Q: What is the target, and where does the binder sit?

A: It is a bacterial metallophosphoesterase, possibly one domain of it. The site combines a largely hydrophobic N-terminal stretch with a neighbouring nonpolar patch fringed by charges. All structures and binding effects here are computed predictions, not laboratory measurements.

Q: Here is the target sequence: MINLIIRLKYAIISDIHGNLEALESVIAEIEKKGVDTILCLGDVVGYGPNPNECVDIIRKRAEVILAGNHDYAPIGKLDVSYFNPWARSAIEWTADHLTQSSVDFLIELPLKIDLDGFTIVHATPQNPEEWNYINTIGDAALNFPEFNSQICFIGHSHVPMAIYVTENNEHRVSKKNPLKIKKSRRYIINVGSVGQPRDLNPKASFSIYDNKTNVYENFRVGYAVAETQRKIRETQLPEFLAERLAAGQ

And the starting minibinder, of 71 residues: MREYPLKTYSYKYQGKDYKILVSATWIEGKTLIANVDGEKFIRKAKASHNEQFVVFLEILKEIVIEMLERQ

Predicted structure:
Amino acid sequence: MINLIIRLKYAIISDIHGNLEALESVIAEIEKKGVDTILCLGDVVGYGPNPNECVDIIRKRAEVILAGNHDYAPIGKLDVSYFNPWARSAIEWTADHLTQSSVDFLIELPLKIDLDGFTIVHATPQNPEEWNYINTIGDAALNFPEFNSQICFIGHSHVPMAIYVTENNEHRVSKKNPLKIKKSRRYIINVGSVGQPRDLNPKASFSIYDNKTNVYENFRVGYAVAETQRKIRETQLPEFLAERLAAGQ
Amino acid sequence: MREYPLKTYSYKYQGKDYKILVSATWIEGKTLIANVDGEKFIRKAKASHNEQFVVFLEILKEIVIEMLERQ
């Protein structure tokens, strides 16, 4: 059996949420670092005031793009009654402002893709269409059997996190950054949010995985938060969606 | 359709790293035409827009394996 691996450095981003200023800062930083390709784990739209501009950038710059729940909801692929009032208001606003070109792009996005050595999915490899969260070691333990690759990259919670399982079936959180991927372990790694961080750090989150060195690293990039807040406040979007950005909430 | 401009790719085989020069183009999402180290390969494979990169990488691996096996 020939075991051949194409060596690539991947930028991995997620949960852009229509935040143009954050996305532009992340793309510029990715370009400075140099990567072979960009993977987007979904939620390109939702919450933020620039859904179409973010779609335009992502369709041009990312080689693989998944759907998140906020990509499906405004185009009618997901029942909005399951969202909290702020999210529902944002989904309705987004639906009213998406161009047909953006709708056509979002409708075709897949939920889960396997690449060489890793799986990507927006929420969970177990029942990805149900949009469950992986927030705890217990959540991760239920999901490790649901993908075959060494690594599963996720978003959805907007909180960077790495959970691994050992050969002895011990599940632990890793706080290392950069993180060297060990052959004896399997990983579930959340890359955090470009456009709406929720870990009390307002800076945009993105990650790089280099399959030549097997090193994963998460990065935080400042962006013009005040400009994004100003644009939200000039729309009918709820004020909380502007307030939360500066707090990383 | 999706194009992959001429670029050097690296791969690992039997503990050694190698380089190949690759360009490729999808024709109507049904055919990938690839140039690998100056040799043209044509492969039929159905790939939607979002699958094209993953399928391109799989085809590239198959082509490299074929080239290695000819030696």

How do they meet?

A: The binder's first strand pairs with the backbone of target Ile5 and Arg7, while its helix lies against target Leu4, Ile6, Leu8, Val64 and Leu115. Each round mutates the best binder so far, called the parent, and is compared with it.

Q: What happens with Lys7 to Arg and Tyr11 to Phe?

A: Predicted affinity is essentially unchanged, so the parent stays. Arginine preserves the salt bridge to target Asp36, and phenylalanine covers target Leu4 and Ile6 as tyrosine does. Both mutations conserve the local chemistry.

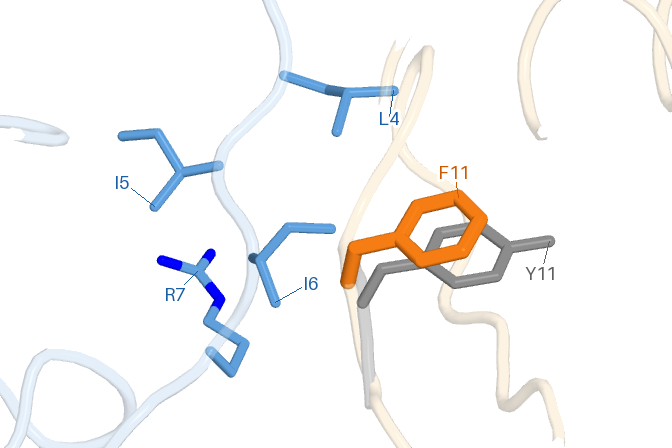
Tyr11 to Phe near target Leu4 and Ile6, with the old side chain gray, the new one orange and target residues blue. Here and below, any dashes link polar atoms that lie close in one sampled model; some don't hold up in repeat predictions, and the text doesn't count them.

Q: And His49 to Arg?

A: The modelled interface improves, making this the parent. The histidine, on the binder's helix, has no stable partner, whereas arginine hydrogen-bonds to the backbone of target Arg59, Ala62 and Glu63. Its long reach and multiple donors probably suit those carbonyls.

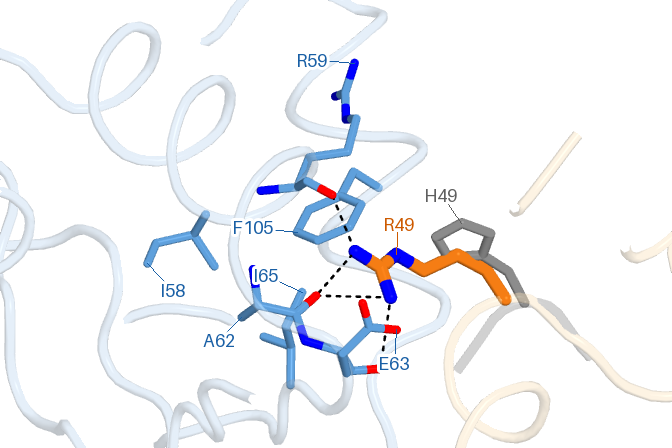
His49 to Arg beside target Arg59, Ala62 and Glu63.

Q: What about Val54 to Tyr with Leu60 to Met?

A: That variant is predicted to bind worse and is dropped. Tyrosine still touches target Leu115, but methionine loses leucine's contact with target Ile6. Either the lost packing or the bulkier ring could be responsible.

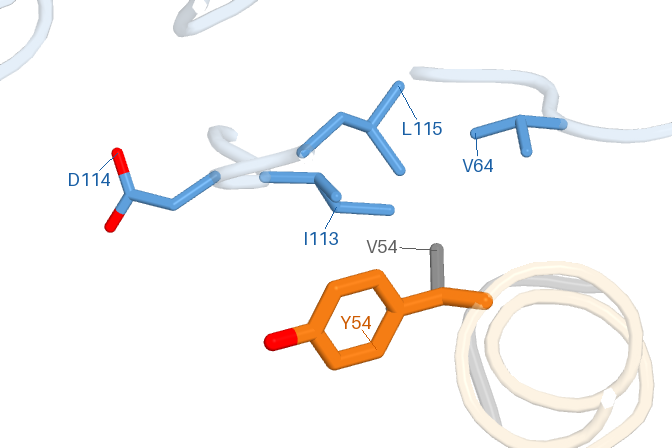
Val54 to Tyr near target Val64, Ile113 and Leu115.

Q: How do Arg2 to Asn and Leu57 to Lys fare?

A: Predicted affinity decreases sharply, and neither is kept. Asparagine gives up the salt bridge to target Glu63. Lysine trades packing against target Leu8 for a hydrogen bond to target Tyr10 and a salt bridge to target Asp116, which may not repay the cost of placing a charge among nonpolar residues.

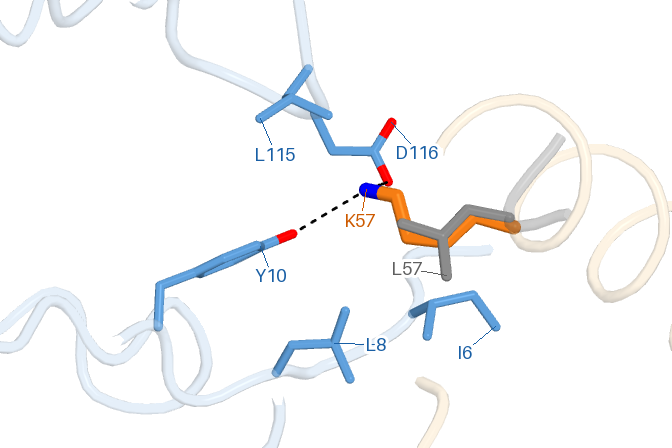
Leu57 to Lys among target Leu8, Tyr10 and Asp116.

Q: What of Ser10 to Glu plus Lys12 to Val?

A: Together they are expected to enhance affinity, and both join the parent. The strand pairing persists, and glutamate adds a salt bridge to target Lys212. Valine removes a positive charge beside target Arg7 and rests against both that residue and target Ile5. Its branched shape also generally suits strands.

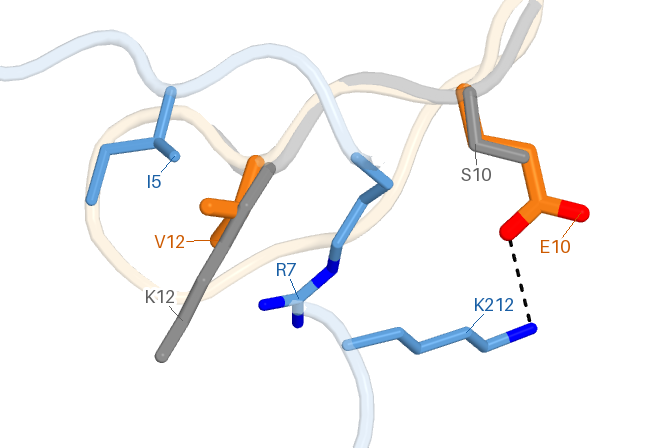
Ser10 to Glu and Lys12 to Val with target Ile5, Arg7 and Lys212.

Q: And Tyr13 to Asn with Asn50 to Ile?

A: The modelled interface deteriorates, so the parent stands. Position 13 goes from leaning on target Leu4 to merely grazing the N-terminal stretch. Isoleucine gains contact with target Phe105 and Leu109, but cannot reproduce asparagine's hydrogen bond to the backbone of target Ile65. Either loss might outweigh the added packing.

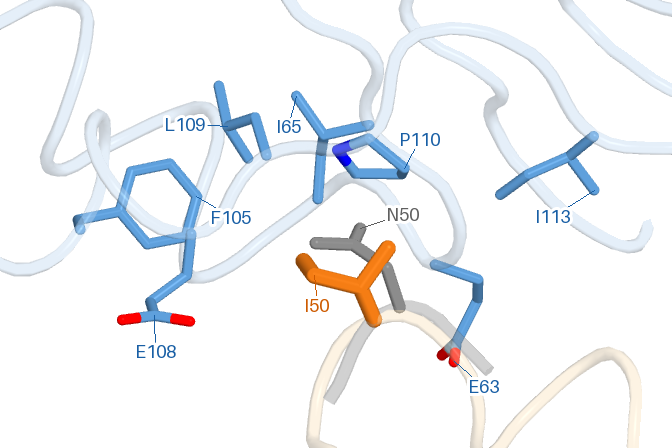
Asn50 to Ile near target Ile65, Phe105, Leu109 and Pro110.

Q: What comes of Tyr4 to Ser and Phe53 to Gln?

A: They give a much poorer predicted binder, which is discarded. Binder Phe53 spans target Thr37, Glu63, Val64 and Leu115, while glutamine retains only Glu63. Since binder Tyr4 only brushes the target, losing the phenylalanine seems the likelier cause, though this round does not separate them.

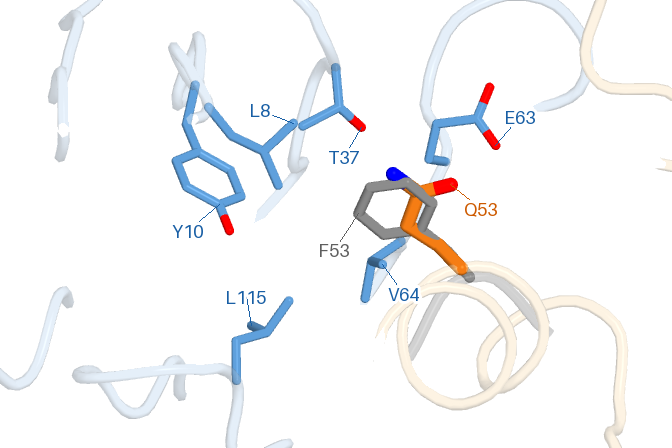
Phe53 to Gln facing target Thr37, Glu63, Val64 and Leu115.

Q: How about Tyr11 to Lys with Asp17 to Gln?

A: The pair is expected to reduce affinity greatly and is not retained. Lysine reaches target Leu4 but no longer Ile6. On the binder's second strand, glutamine forfeits the salt bridge that Asp17 makes with target Arg7 in the parent. Packing and charge pairing suffer together.

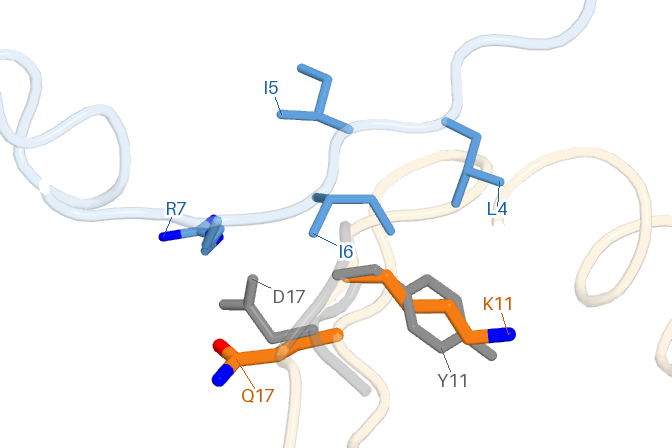
Tyr11 to Lys and Asp17 to Gln with target Leu4, Ile6 and Arg7.

Q: And Lys7 to Arg, now with Asp17 to Tyr?

A: This is predicted to bind far worse, leaving the parent in place. Arginine still pairs with target Asp36, while tyrosine lies against target Arg7 without balancing its charge. Because Lys7 to Arg is tolerated in the first round, suspicion falls on the missing aspartate.

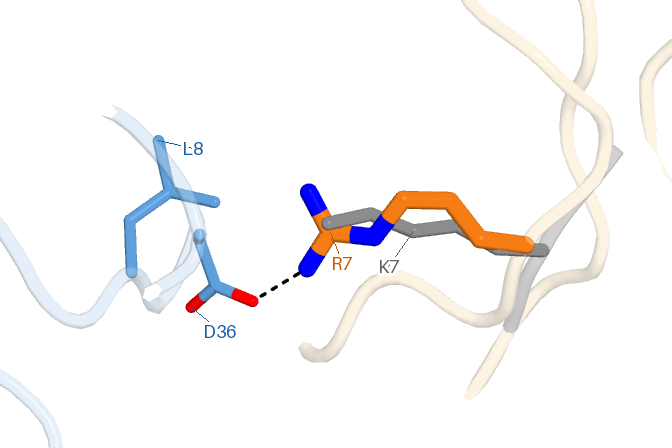
Lys7 to Arg beside target Leu8 and Asp36.

Q: What does Glu10 to Tyr do alone?

A: Predicted affinity decreases, so glutamate stays. Tyrosine maintains the backbone pairing and side-chain contact with target Arg7, but the salt bridge to target Lys212 disappears. That suggests the negative charge itself is useful here.

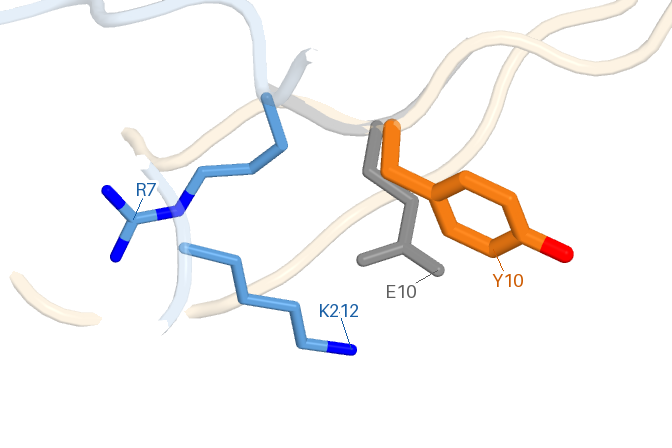
Glu10 to Tyr near target Arg7 and Lys212.

Q: What about Phe53 to Asn and Ile65 to Met?

A: The modelled interface deteriorates severely, and both are set aside. Asparagine hydrogen-bonds to the backbone of target Glu63 but abandons target Thr37, Val64 and Leu115. Methionine holds target Leu4 and loses Ile2. As with glutamine, a small polar group seems a poor substitute for the ring, although another mutation again accompanies it.

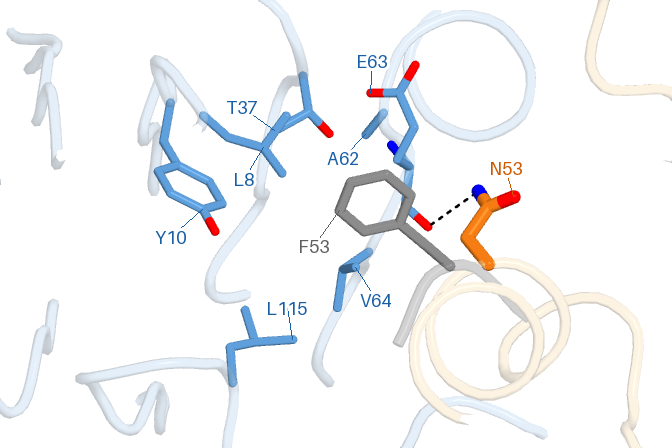
Phe53 to Asn facing target Thr37, Glu63, Val64 and Leu115.

Q: And Tyr11 to Val together with Arg49 to Trp?

A: Predicted binding stays about level, and the parent is retained. Valine still meets target Leu4 and Ile6. Tryptophan exchanges arginine's hydrogen bonds for packing against target Arg59, Ile65 and Phe105. A broad ring may be another way to occupy this spot, unless the two mutations offset each other.

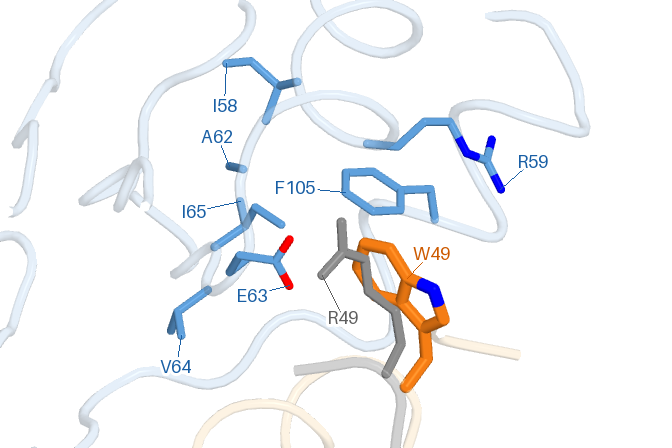
Arg49 to Trp beside target Arg59, Ile65 and Phe105.

Q: How does Arg49 to Met compare with the parent?

A: It is a poorer predicted binder, so arginine remains. Methionine loses the hydrogen bonds to the target backbone and finds no lasting contact instead. Like histidine, it apparently offers neither arginine's far-reaching donors nor tryptophan's broad surface.

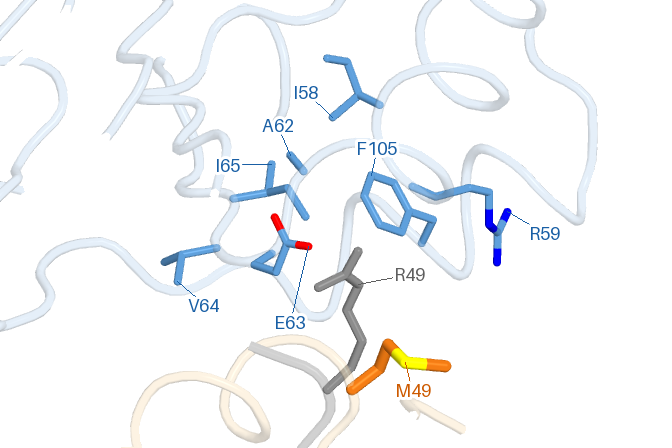
Arg49 to Met near target Arg59, Ala62 and Glu63.

Q: What follows from Val12 to His?

A: It is expected to reduce affinity and is not adopted. Histidine keeps the strand pairing and adds a hydrogen bond to target Arg7, but stops packing against target Ile5. That nonpolar contact, perhaps with valine's preference for strands, seems worth more than the new bond.

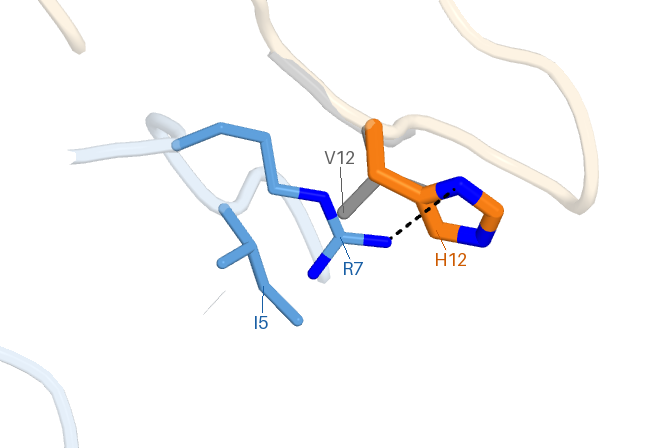
Val12 to His beside target Ile5 and Arg7.

Q: And Arg2 to Lys with Val64 to Phe?

A: Predicted affinity increases, and this becomes the parent. Lysine conserves the salt bridge to target Glu63. Phenylalanine touches target Ile6 as well as Leu4, and binder Leu57 and Lys61 also gain contacts along that stretch. Fuller coverage by the ring is a plausible explanation, but its effect is not isolated.

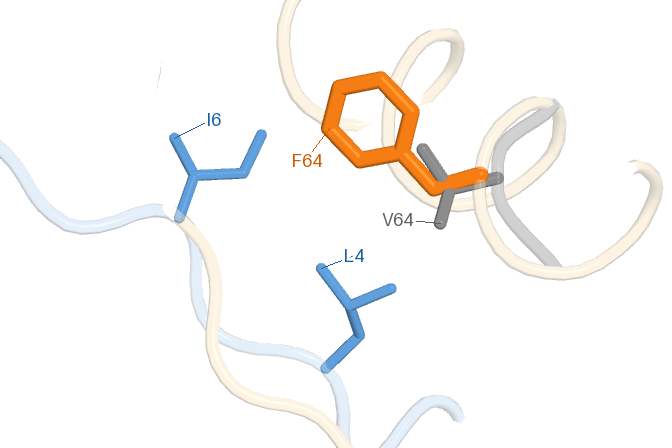
Val64 to Phe near target Leu4 and Ile6.

Q: What happens with Leu57 to Ala and Phe64 to Met?

A: The variant is predicted to bind worse and goes no further. Alanine loses target Leu8 and scarcely reaches Ile6, whereas methionine still contacts target Leu4 and Ile6. Shortening position 57 probably leaves a gap, though removing the ring may also matter.

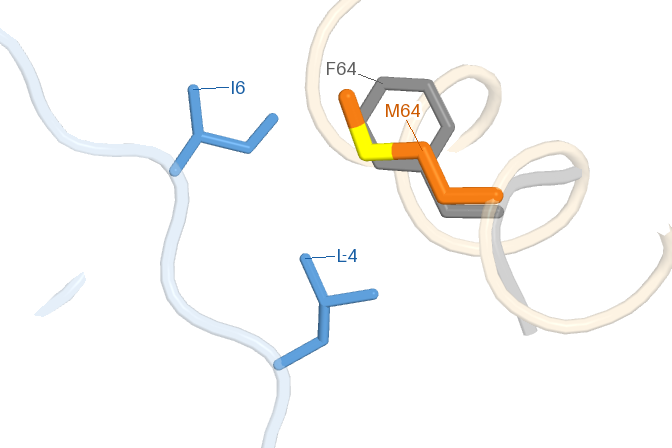
Phe64 to Met near target Leu4 and Ile6.

Q: How about Val12 to Ile plus Leu60 to Asp?

A: Predicted affinity decreases steeply, so the parent holds. Isoleucine keeps the backbone bond to target Ile5 but not the side-chain packing. Aspartate still touches target Ile6, while binder Phe64 loses that contact. A carboxylate pressed against a hydrophobic residue sheds water without gaining a partner, which may explain much of the decline.

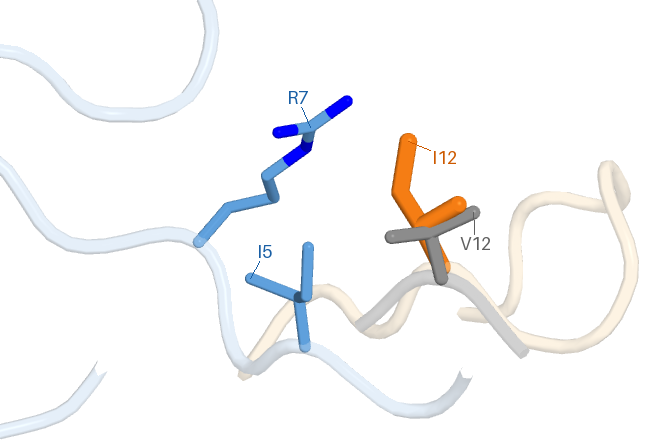
Val12 to Ile beside target Ile5 and Arg7.

Q: And Asn50 to Gln with Lys61 to Tyr?

A: The modelled interface deteriorates greatly, and neither is carried forward. Glutamine preserves the hydrogen bond to the backbone of target Ile65. Tyrosine still touches target Leu4, but loses lysine's hydrogen bond to that backbone, its packing against target Ile2 and Ile6, and its salt bridge to target Asp116. Those losses make position 61 the likelier cause.

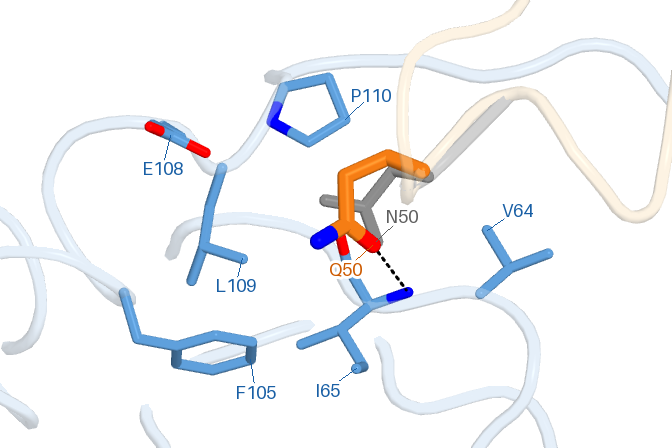
Asn50 to Gln near target Ile65, Leu109 and Pro110.

Q: Which design ranks best overall?

A: It is this sequence: MKEYPLKTYEYVYQGKDYKILVSATWIEGKTLIANVDGEKFIRKAKASRNEQFVVFLEILKEIFIEMLERQ

It carries Arg2 to Lys, Ser10 to Glu, Lys12 to Val, His49 to Arg and Val64 to Phe. It is predicted to bind far better than the start, with a confidently modelled interface.

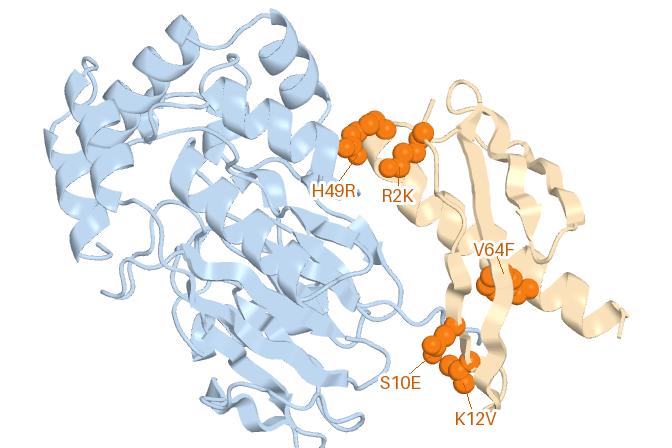
The final complex, with the target pale blue, the binder pale orange and side chains that differ from the start as orange spheres.

Q: What does this target want from a binder?

A: The predictions favor a strand paired with the target's N-terminal stretch, with an uncharged, hydrophobic side chain at binder position 11 and valine at 12. Beside it, they favor a nonpolar helix face built from binder Phe53, Leu57, Leu60 and Phe64.

Around that core, they favor complementary charges: binder Glu10 with target Lys212, binder Asp17 with target Arg7, binder Lys61 with target Asp116, and positive residues at binder positions 2 and 7 with target Glu63 and Asp36. Binder Arg49 and Asn50 supply hydrogen bonds to the target backbone, with tryptophan a possible alternative at 49.

Single mutations support the preferences at 10, 12 and 49, while the rest are inferred from pairs. On that evidence, the predictions favor avoiding charges at 11, 57 and 60, smaller side chains at 53 and 57, and replacements that sacrifice the surrounding salt bridges.